The target was a thioredoxin family protein from Priestia.

Target sequence: MRILQGTTTHFSDLLKNGITIVHFFLPNTPHRRIMKQFFHQASKEFEQEVTLIEVDGEKNKEDILRFSVVIAPTILVFKDGEERERLVGIHMPFELINTINKYCLKFDIKKIPSEYI

Starting minibinder: ELEKTIQRFLDDDGISPFVFYGLEEFSPETVIRNLREYLESAKSIRSKSQFERIKKVFEKIIKKLEAQ

Predicted complex (target, then binder):
């Protein structure tokens, strides 16, 4: 899992491709430490490469308002530039794994009838 | 005003969630949705007594916002 620090100047470019998790946090809180550990545990079970962007809510008010993020922590999941999931509050590694893997690109047989291969 | 109420309760135990900026920056519907979603996750993380304190505060705020 690639981990980046979010700033207003780079934020939109980082969301355009693939699966991106945006973690809005407040520094020096127990919730940030807890979520950091949970992302580390969950990333071992992600079915593809995922980008995690950590956004300091004290330094990035414009992003907080733009995304309507009210409570720390809040986790947004983007697929190819589109917000697909919004998880408000602390979420367990199992929840993170299930949420992310829903959007992982898999080789599914979308053109092959299930019984004729 | 609602921001001050939430912030006071969140600061009292040192591990409560934080509200980012002022609640007046958001629609009542957005605030209510965020508060309810937080309560759902807090059940699994917090002790029963901590959860009930947070729930009592948040439901009071939700009721005020819905009455507007």
């Amino acid at each position: 899992m690639r981990i980046l620090q979010g700033t207003t100047t780079h934020f939109s470019d980082l969301l355009k491709n693939g699966i991106t998790i945006v973690h809005f946090f407040l520094p020096n809180t127990p919730h940030r430490r807890i979520m950091k550990q949970f992302f580390h545990q969950a990333s071992k079970e992600f079915e593809q490469e995922v980008t995690l962007i950590e956004v300091d809510g004290e330094k990035n008010k414009e992003d907080i308002l733009r995304f309507s993020v009210v409570i720390a922590p809040t986790i947004l999941v983007f697929k190819d530039g589109e917000e697909r999931e919004r998880l408000v509050g602390i979420h367990m590694p199992f929840e993170l794994i299930n949420t992310i893997n829903k959007y992982c690109l898999k080789f599914d047989i979308k053109k092959i009838p299930s019984e004729y291969i | 005003e609602l921001e001050k109420t939430i912030q006071r309760f969140l600061d009292d135990d040192g591990i409560s969630p934080f509200v980012f900026y002022g609640l007046e920056e958001f629609s009542p519907e957005t605030v209510i949705r965020n508060l309810r979603e937080y309560l759902e996750s807090a059940k699994s993380i917090r002790s029963k007594s901590q959860f009930e304190r947070i729930k009592k505060v948040f439901e009071k705020i939700i009721k005020k916002l819905e009455a507007q």

All structures and outcomes were computed rather than measured, with each effect obtained by comparing predicted interfaces.

In the Phe18→Ile/Ser41→Tyr variant, predicted recognition of the target was poorer, and the starting design remained the template. Binder Phe18 had rested against target Leu26 and paired its backbone with target Ala72, while Ser41, in the binder's second helix, had hydrogen-bonded to the backbone of target Val88. The variant could not be placed reliably, leaving its contacts unknown.

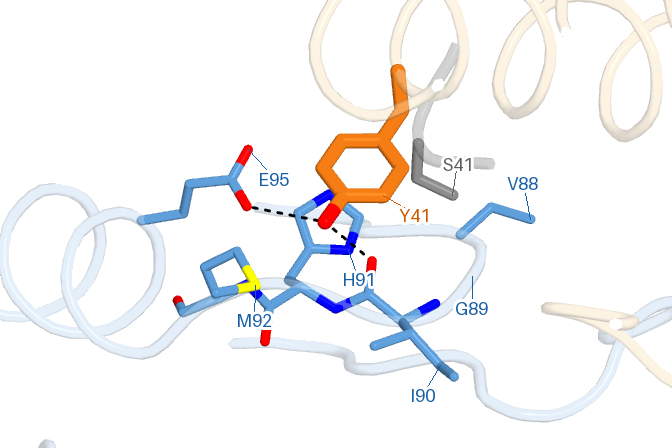
Ser41→Tyr near target Val88, Gly89 and Ile90, with the old side chain in gray, the new one in orange and target residues in blue. Here and below, any dashes link polar atoms that lie close in one sampled model; the text goes by what most predictions agree on, which may be fewer bonds.

Tyr21→Asp/Glu25→Tyr was computationally classified as affinity-neutral and was not retained. In the binder loop, Tyr21 had hydrogen-bonded to the backbone of target Gly57 and touched target Lys61 and Ile64, whereas Glu25 had only grazed the target. Tyr21 may therefore have been dispensable, although the variant's binding mode was uncertain.

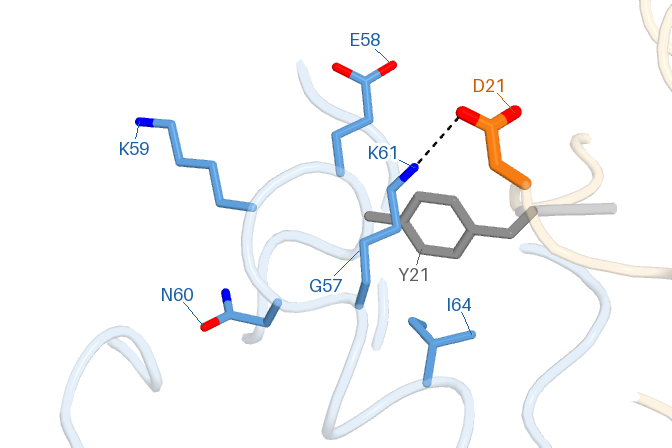
Tyr21→Asp beside target Gly57, Lys61 and Ile64.

Phe20→Tyr/Phe26→Tyr in the binder was expected to lower affinity. Loop residue Phe20 had nestled among target Phe24, Phe25, Leu26, Gly57, Ile64 and Val69 through Ala72, pairing its backbone with target Val70. Binder Phe26 had covered target Leu65 and Ser68 through Val70. No dependable complex emerged; burying a hydroxyl in the largely nonpolar pocket was one possible cost.

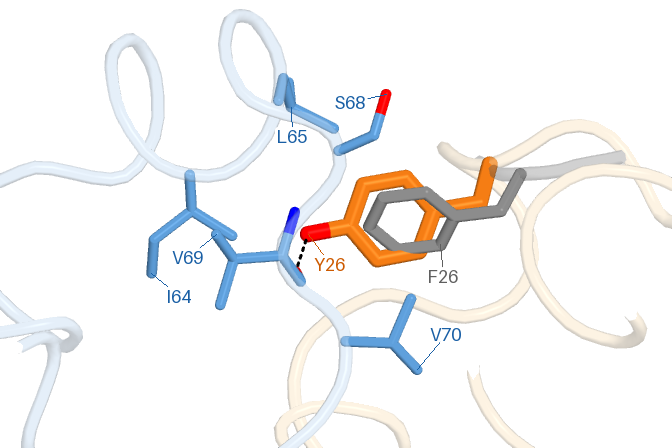
Phe26→Tyr beside target Leu65, Ser68, Val69 and Val70.

With Phe20→Asp/Tyr21→Pro, modelled recognition was poorer than with the template. The swaps removed both the pocket-filling ring and the ring lying against target Lys61 and Ile64. The new geometry was unresolved, but a carboxylate is costly to strip of water and probably suited the pocket badly.

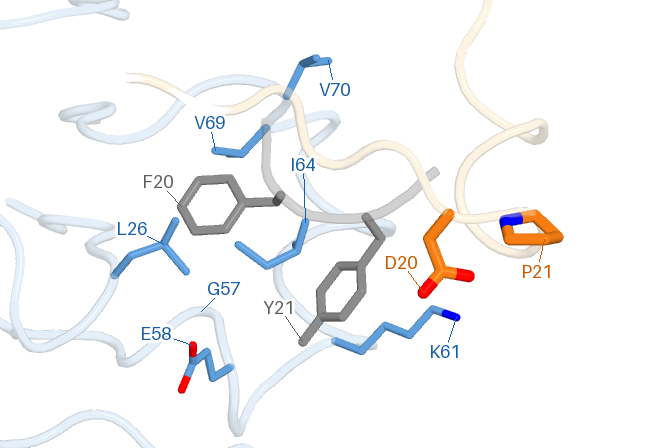
Phe20→Asp/Tyr21→Pro overlaid on the template pose, near target Leu26, Lys61, Ile64 and Val70.

Phe18→Tyr/Phe20→Asp/Tyr21→Pro was predicted to be affinity-reducing. Adding a hydroxyl to the binder ring beside target Leu26 did not rescue the preceding pair of swaps, and the binder again lacked a reliable placement.

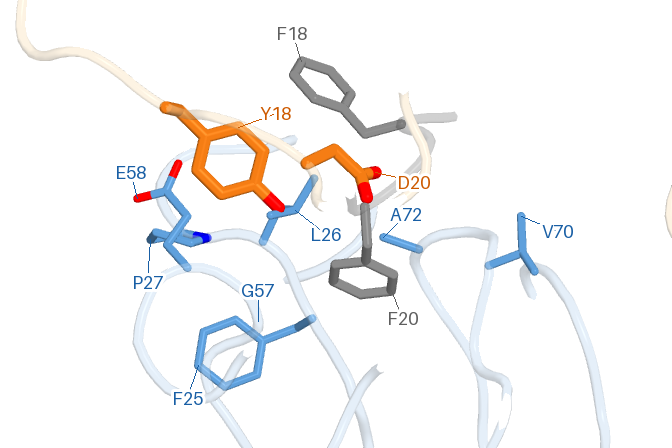
Phe20→Asp and Phe18→Tyr overlaid on the template pose, near target Phe25, Leu26, Val70 and Ala72.

Phe26→Gln/Ser44→Lys was expected to raise affinity, and this variant became the template. Binder Gln26 still touched target Leu65 and added hydrogen bonds, unavailable to a phenyl ring, to the backbone of target Ile64 and Val69. In the second helix, where Ser44 had lacked a steady partner, Lys44 formed a salt bridge with target Glu95. Either swap could have supplied the gain. Binder Leu23 also met target Val70, while binder Tyr21 left target Ile64.

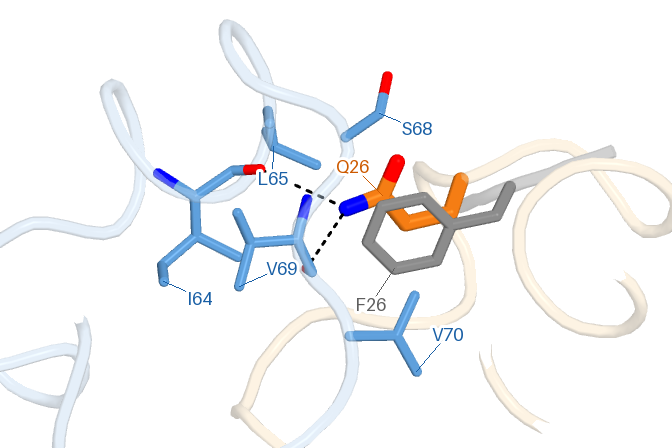
Phe26→Gln beside target Ile64, Leu65 and Val69.

In the Phe18→Tyr/Phe20→Val variant, predicted recognition fell below that of the new template, in which binder Phe18 lay against target Leu26, Thr29 and His31. Valine kept position 20 hydrophobic but may have been too small for the pocket; no trustworthy pose was available to check this.

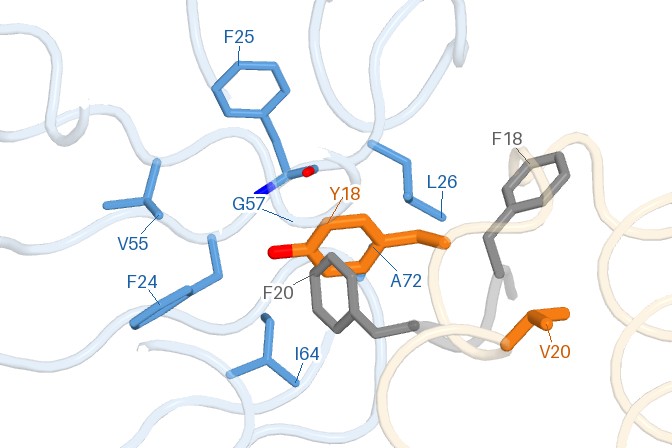
Phe20→Val and Phe18→Tyr overlaid on the template pose, near target Phe24, Leu26, Ile64 and Ala72.

Phe20→Tyr/Glu37→Leu/Tyr38→Gln was classified by prediction as strongly affinity-reducing. From the binder's second helix, Glu37 had touched target Val88, and Tyr38 had covered target Ile71 and Gly89. Disturbing both aromatic contacts may have caused the large loss, but the complex was poorly defined and the swaps could not be separated.

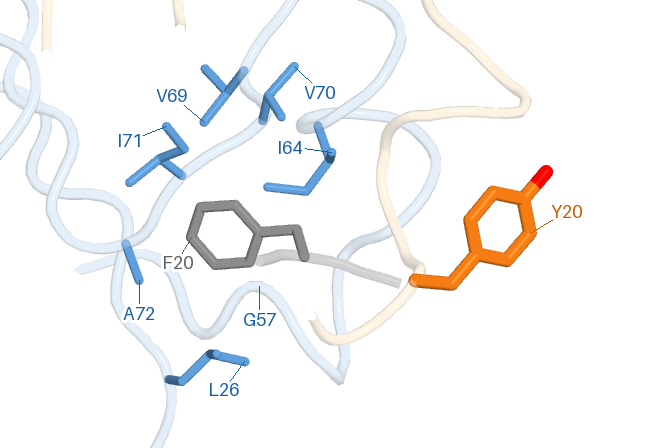
Phe20→Tyr overlaid on the template pose, among target Leu26, Ile64, Val69 and Ala72.

Asp13→Asn/Thr30→Val/Glu37→Leu was expected to increase affinity and was carried forward. Binder position 13 had no stable target contact before or after, and Val30 touched target Ser68 as threonine had. Leu37, now with Phe20 and Tyr38 intact, kept the contact with target Val88 and extended it to target Arg86, plausibly improving nonpolar packing. That arginine also gained a hydrogen bond with binder Asn34, although it now lay near the like charge of binder Arg33.

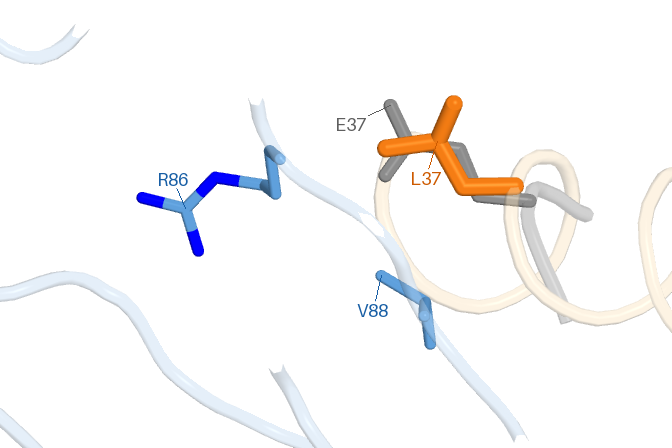
Glu37→Leu beside target Arg86 and Val88.

In the Val31→Met/Ser41→Ile variant, computed recognition was far poorer. Binder Val31 had only brushed target Val70, while isoleucine removed the hydroxyl from a residue that had hydrogen-bonded to the target Val88 backbone. As with Ser41→Tyr, no reliable pose resulted, suggesting that position 41 favored a small polar residue, though neither swap was tested alone.

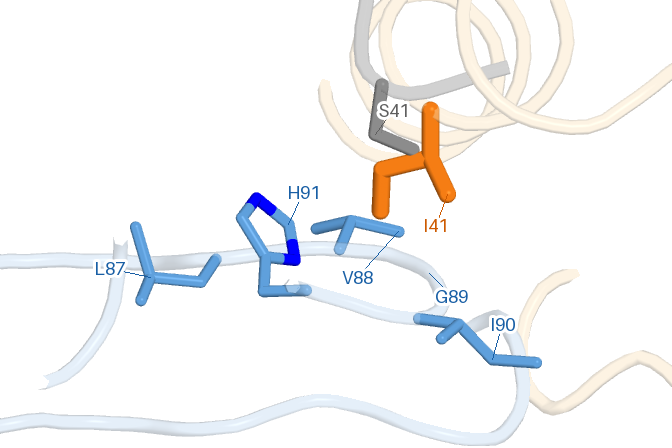
Ser41→Ile overlaid on the template pose, near target Val88, Gly89 and Ile90.

Phe18→Tyr/Leu37→Glu was computed to be affinity-reducing. Binder Tyr18 kept the backbone pairing with target Ala72 and spread its contacts from target His31 to Leu26, Thr29 and Pro30. Binder Glu37 retained target Val88 but lost target Arg86, which also parted from binder Asn34 and Arg33, and binder Leu35 left target Ile71. This was consistent with a preference for leucine at 37, without excluding a cost from Tyr18.

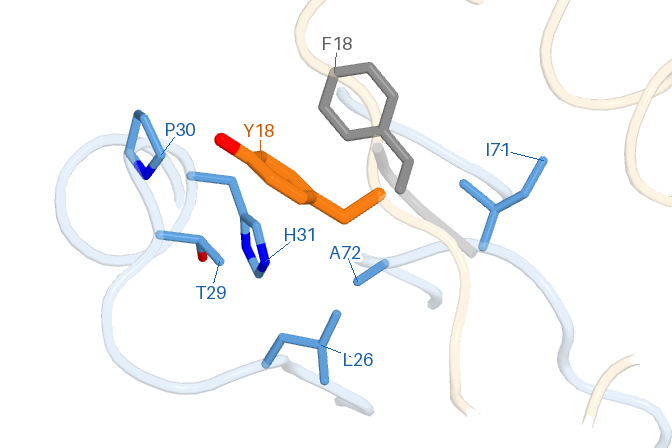
Phe18→Tyr beside target Leu26, Thr29, Pro30 and His31.

Val31→Ala/Arg33→Glu in the binder was expected to weaken binding. Ala31 grazed target Val70 as valine had, and Glu33 removed the like-charge approach to target Arg86 but found no steady partner. Binder Glu25 also lost contact with target Leu65. These small changes did not clearly explain the decline.

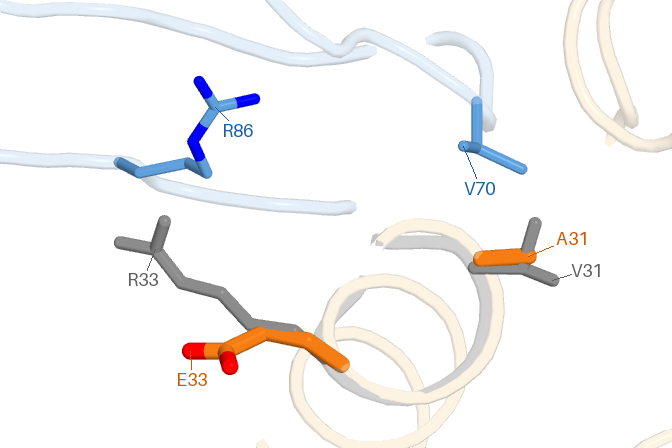
Val31→Ala/Arg33→Glu near target Val70 and Arg86.

In the Ser16→Gly/Tyr21→Pro variant, predicted recognition was better, and both swaps entered the template. Binder position 16 still had no steady contact, and Pro21 only skimmed target Lys61 and nearby residues, where tyrosine had leaned on that lysine. Salt bridges appeared from binder Glu25 to target Lys61 and from binder Arg33 to target Glu83, while binder Gln26 lost its bond to target Ile64 and binder Leu35 left target Ile71. Flexible glycine and rigid proline may have favored a suitable loop shape. The earlier losses with Pro21 thus probably reflected the accompanying Asp20.

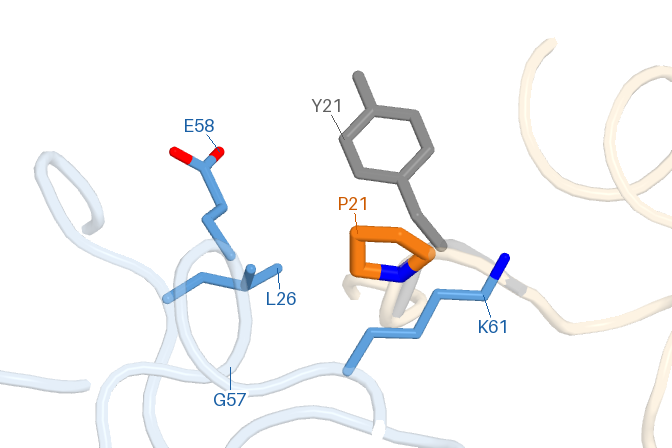
Tyr21→Pro near target Leu26, Gly57, Glu58 and Lys61.

Ile15→Leu/Gln26→Trp was predicted to be strongly affinity-reducing. Neither residue at binder position 15 engaged the target steadily. Trp26 spread over target Ile64, Leu65 and Ser68 through Val70 but gave up glutamine's hydrogen bond to the target Val69 backbone. Both new salt bridges disappeared, as did the bond from binder Asn34 to target Arg86. Broader packing apparently failed to replace these polar contacts.

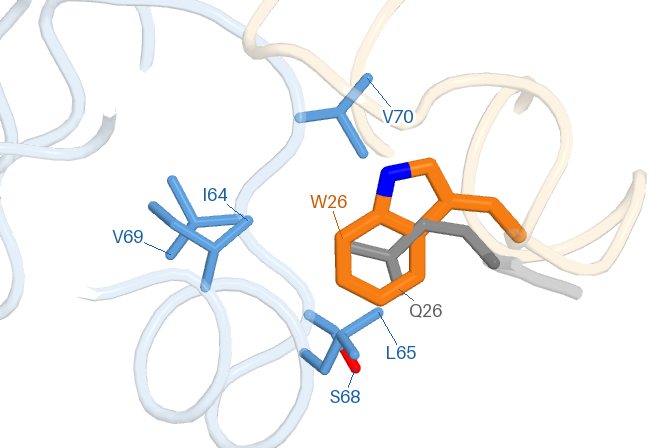
Gln26→Trp beside target Ile64, Leu65, Ser68, Val69 and Val70.

Thr5→Ala/Pro17→Val was expected to raise affinity and gave the next template. Position 5, in the binder's first helix, had no lasting target contact, and Val17 brushed target Ile71 as proline had. Binder Gln26 regained its bond to the target Ile64 backbone, while binder Arg33 lost its salt bridge to target Glu83. The contacts left the gain largely unexplained.

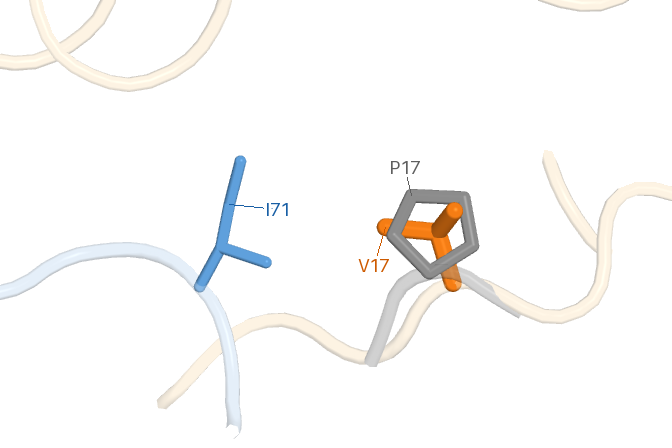
Pro17→Val near target Ile71.

In the Pro21→Glu/Tyr38→Ile variant, modelled recognition was much poorer. Binder Glu21 lost proline's contact with target Lys61, and binder Ile38 kept target Ile71 and Val88 but no longer reached Gly89. The binder shifted: Phe18 left target Thr29, His31 and Ala72, binder Val17 and Ile15 paired their backbones with target Ala72 and Ile90, respectively, and binder Leu10 met target Ile71. Either the proline or the tyrosine may have helped hold the earlier alignment.

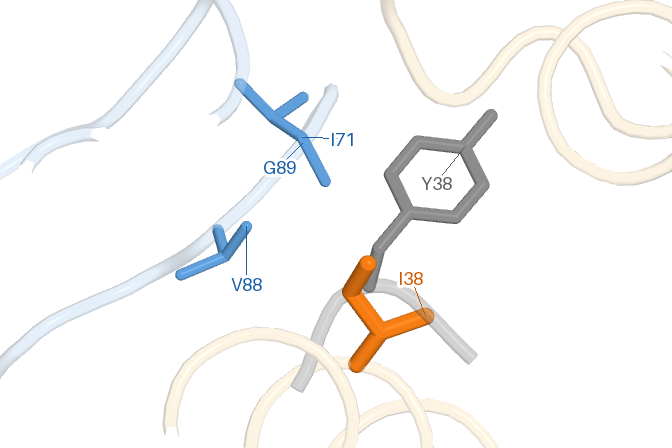
Tyr38→Ile beside target Ile71, Val88 and Gly89.

The best design carried Thr5→Ala/Asp13→Asn/Ser16→Gly/Pro17→Val/Tyr21→Pro/Phe26→Gln/Thr30→Val/Glu37→Leu/Ser44→Lys. Its interface was modelled with confidence, and it was predicted to bind far better than the starting design.

Final sequence: ELEKAIQRFLDDNGIGVFVFPGLEEQSPEVVIRNLRLYLESAKKIRSKSQFERIKKVFEKIIKKLEAQ

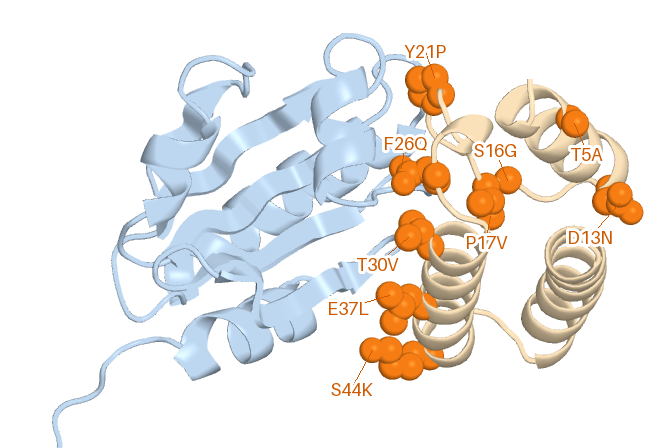
The final complex, with the target in pale blue, the binder in pale orange and side chains that differ from the start as orange spheres.

Overall, the predictions favored a binder loop with Phe20 filling the target's hydrophobic pocket and Phe18 beside it, their backbones paired with target Val70 and Ala72, respectively. They also favored a polar side chain at binder position 26, where glutamine bonded to the backbone of target Ile64 and Val69, and they accommodated proline at 21. Along the binder's second helix, the preferred set was nonpolar Leu37 against target Arg86 and Val88, aromatic Tyr38 over target Ile71 and Gly89, and hydrogen bonds from Asn34 to target Arg86 and from small, polar Ser41 to the target Val88 backbone. Variants that replaced binder Phe18, Phe20 or Tyr38, enlarged Ser41, put tryptophan at 26 or reversed the charge at 33 were disfavored. Because swaps always came in combination, each single-position preference remained an inference.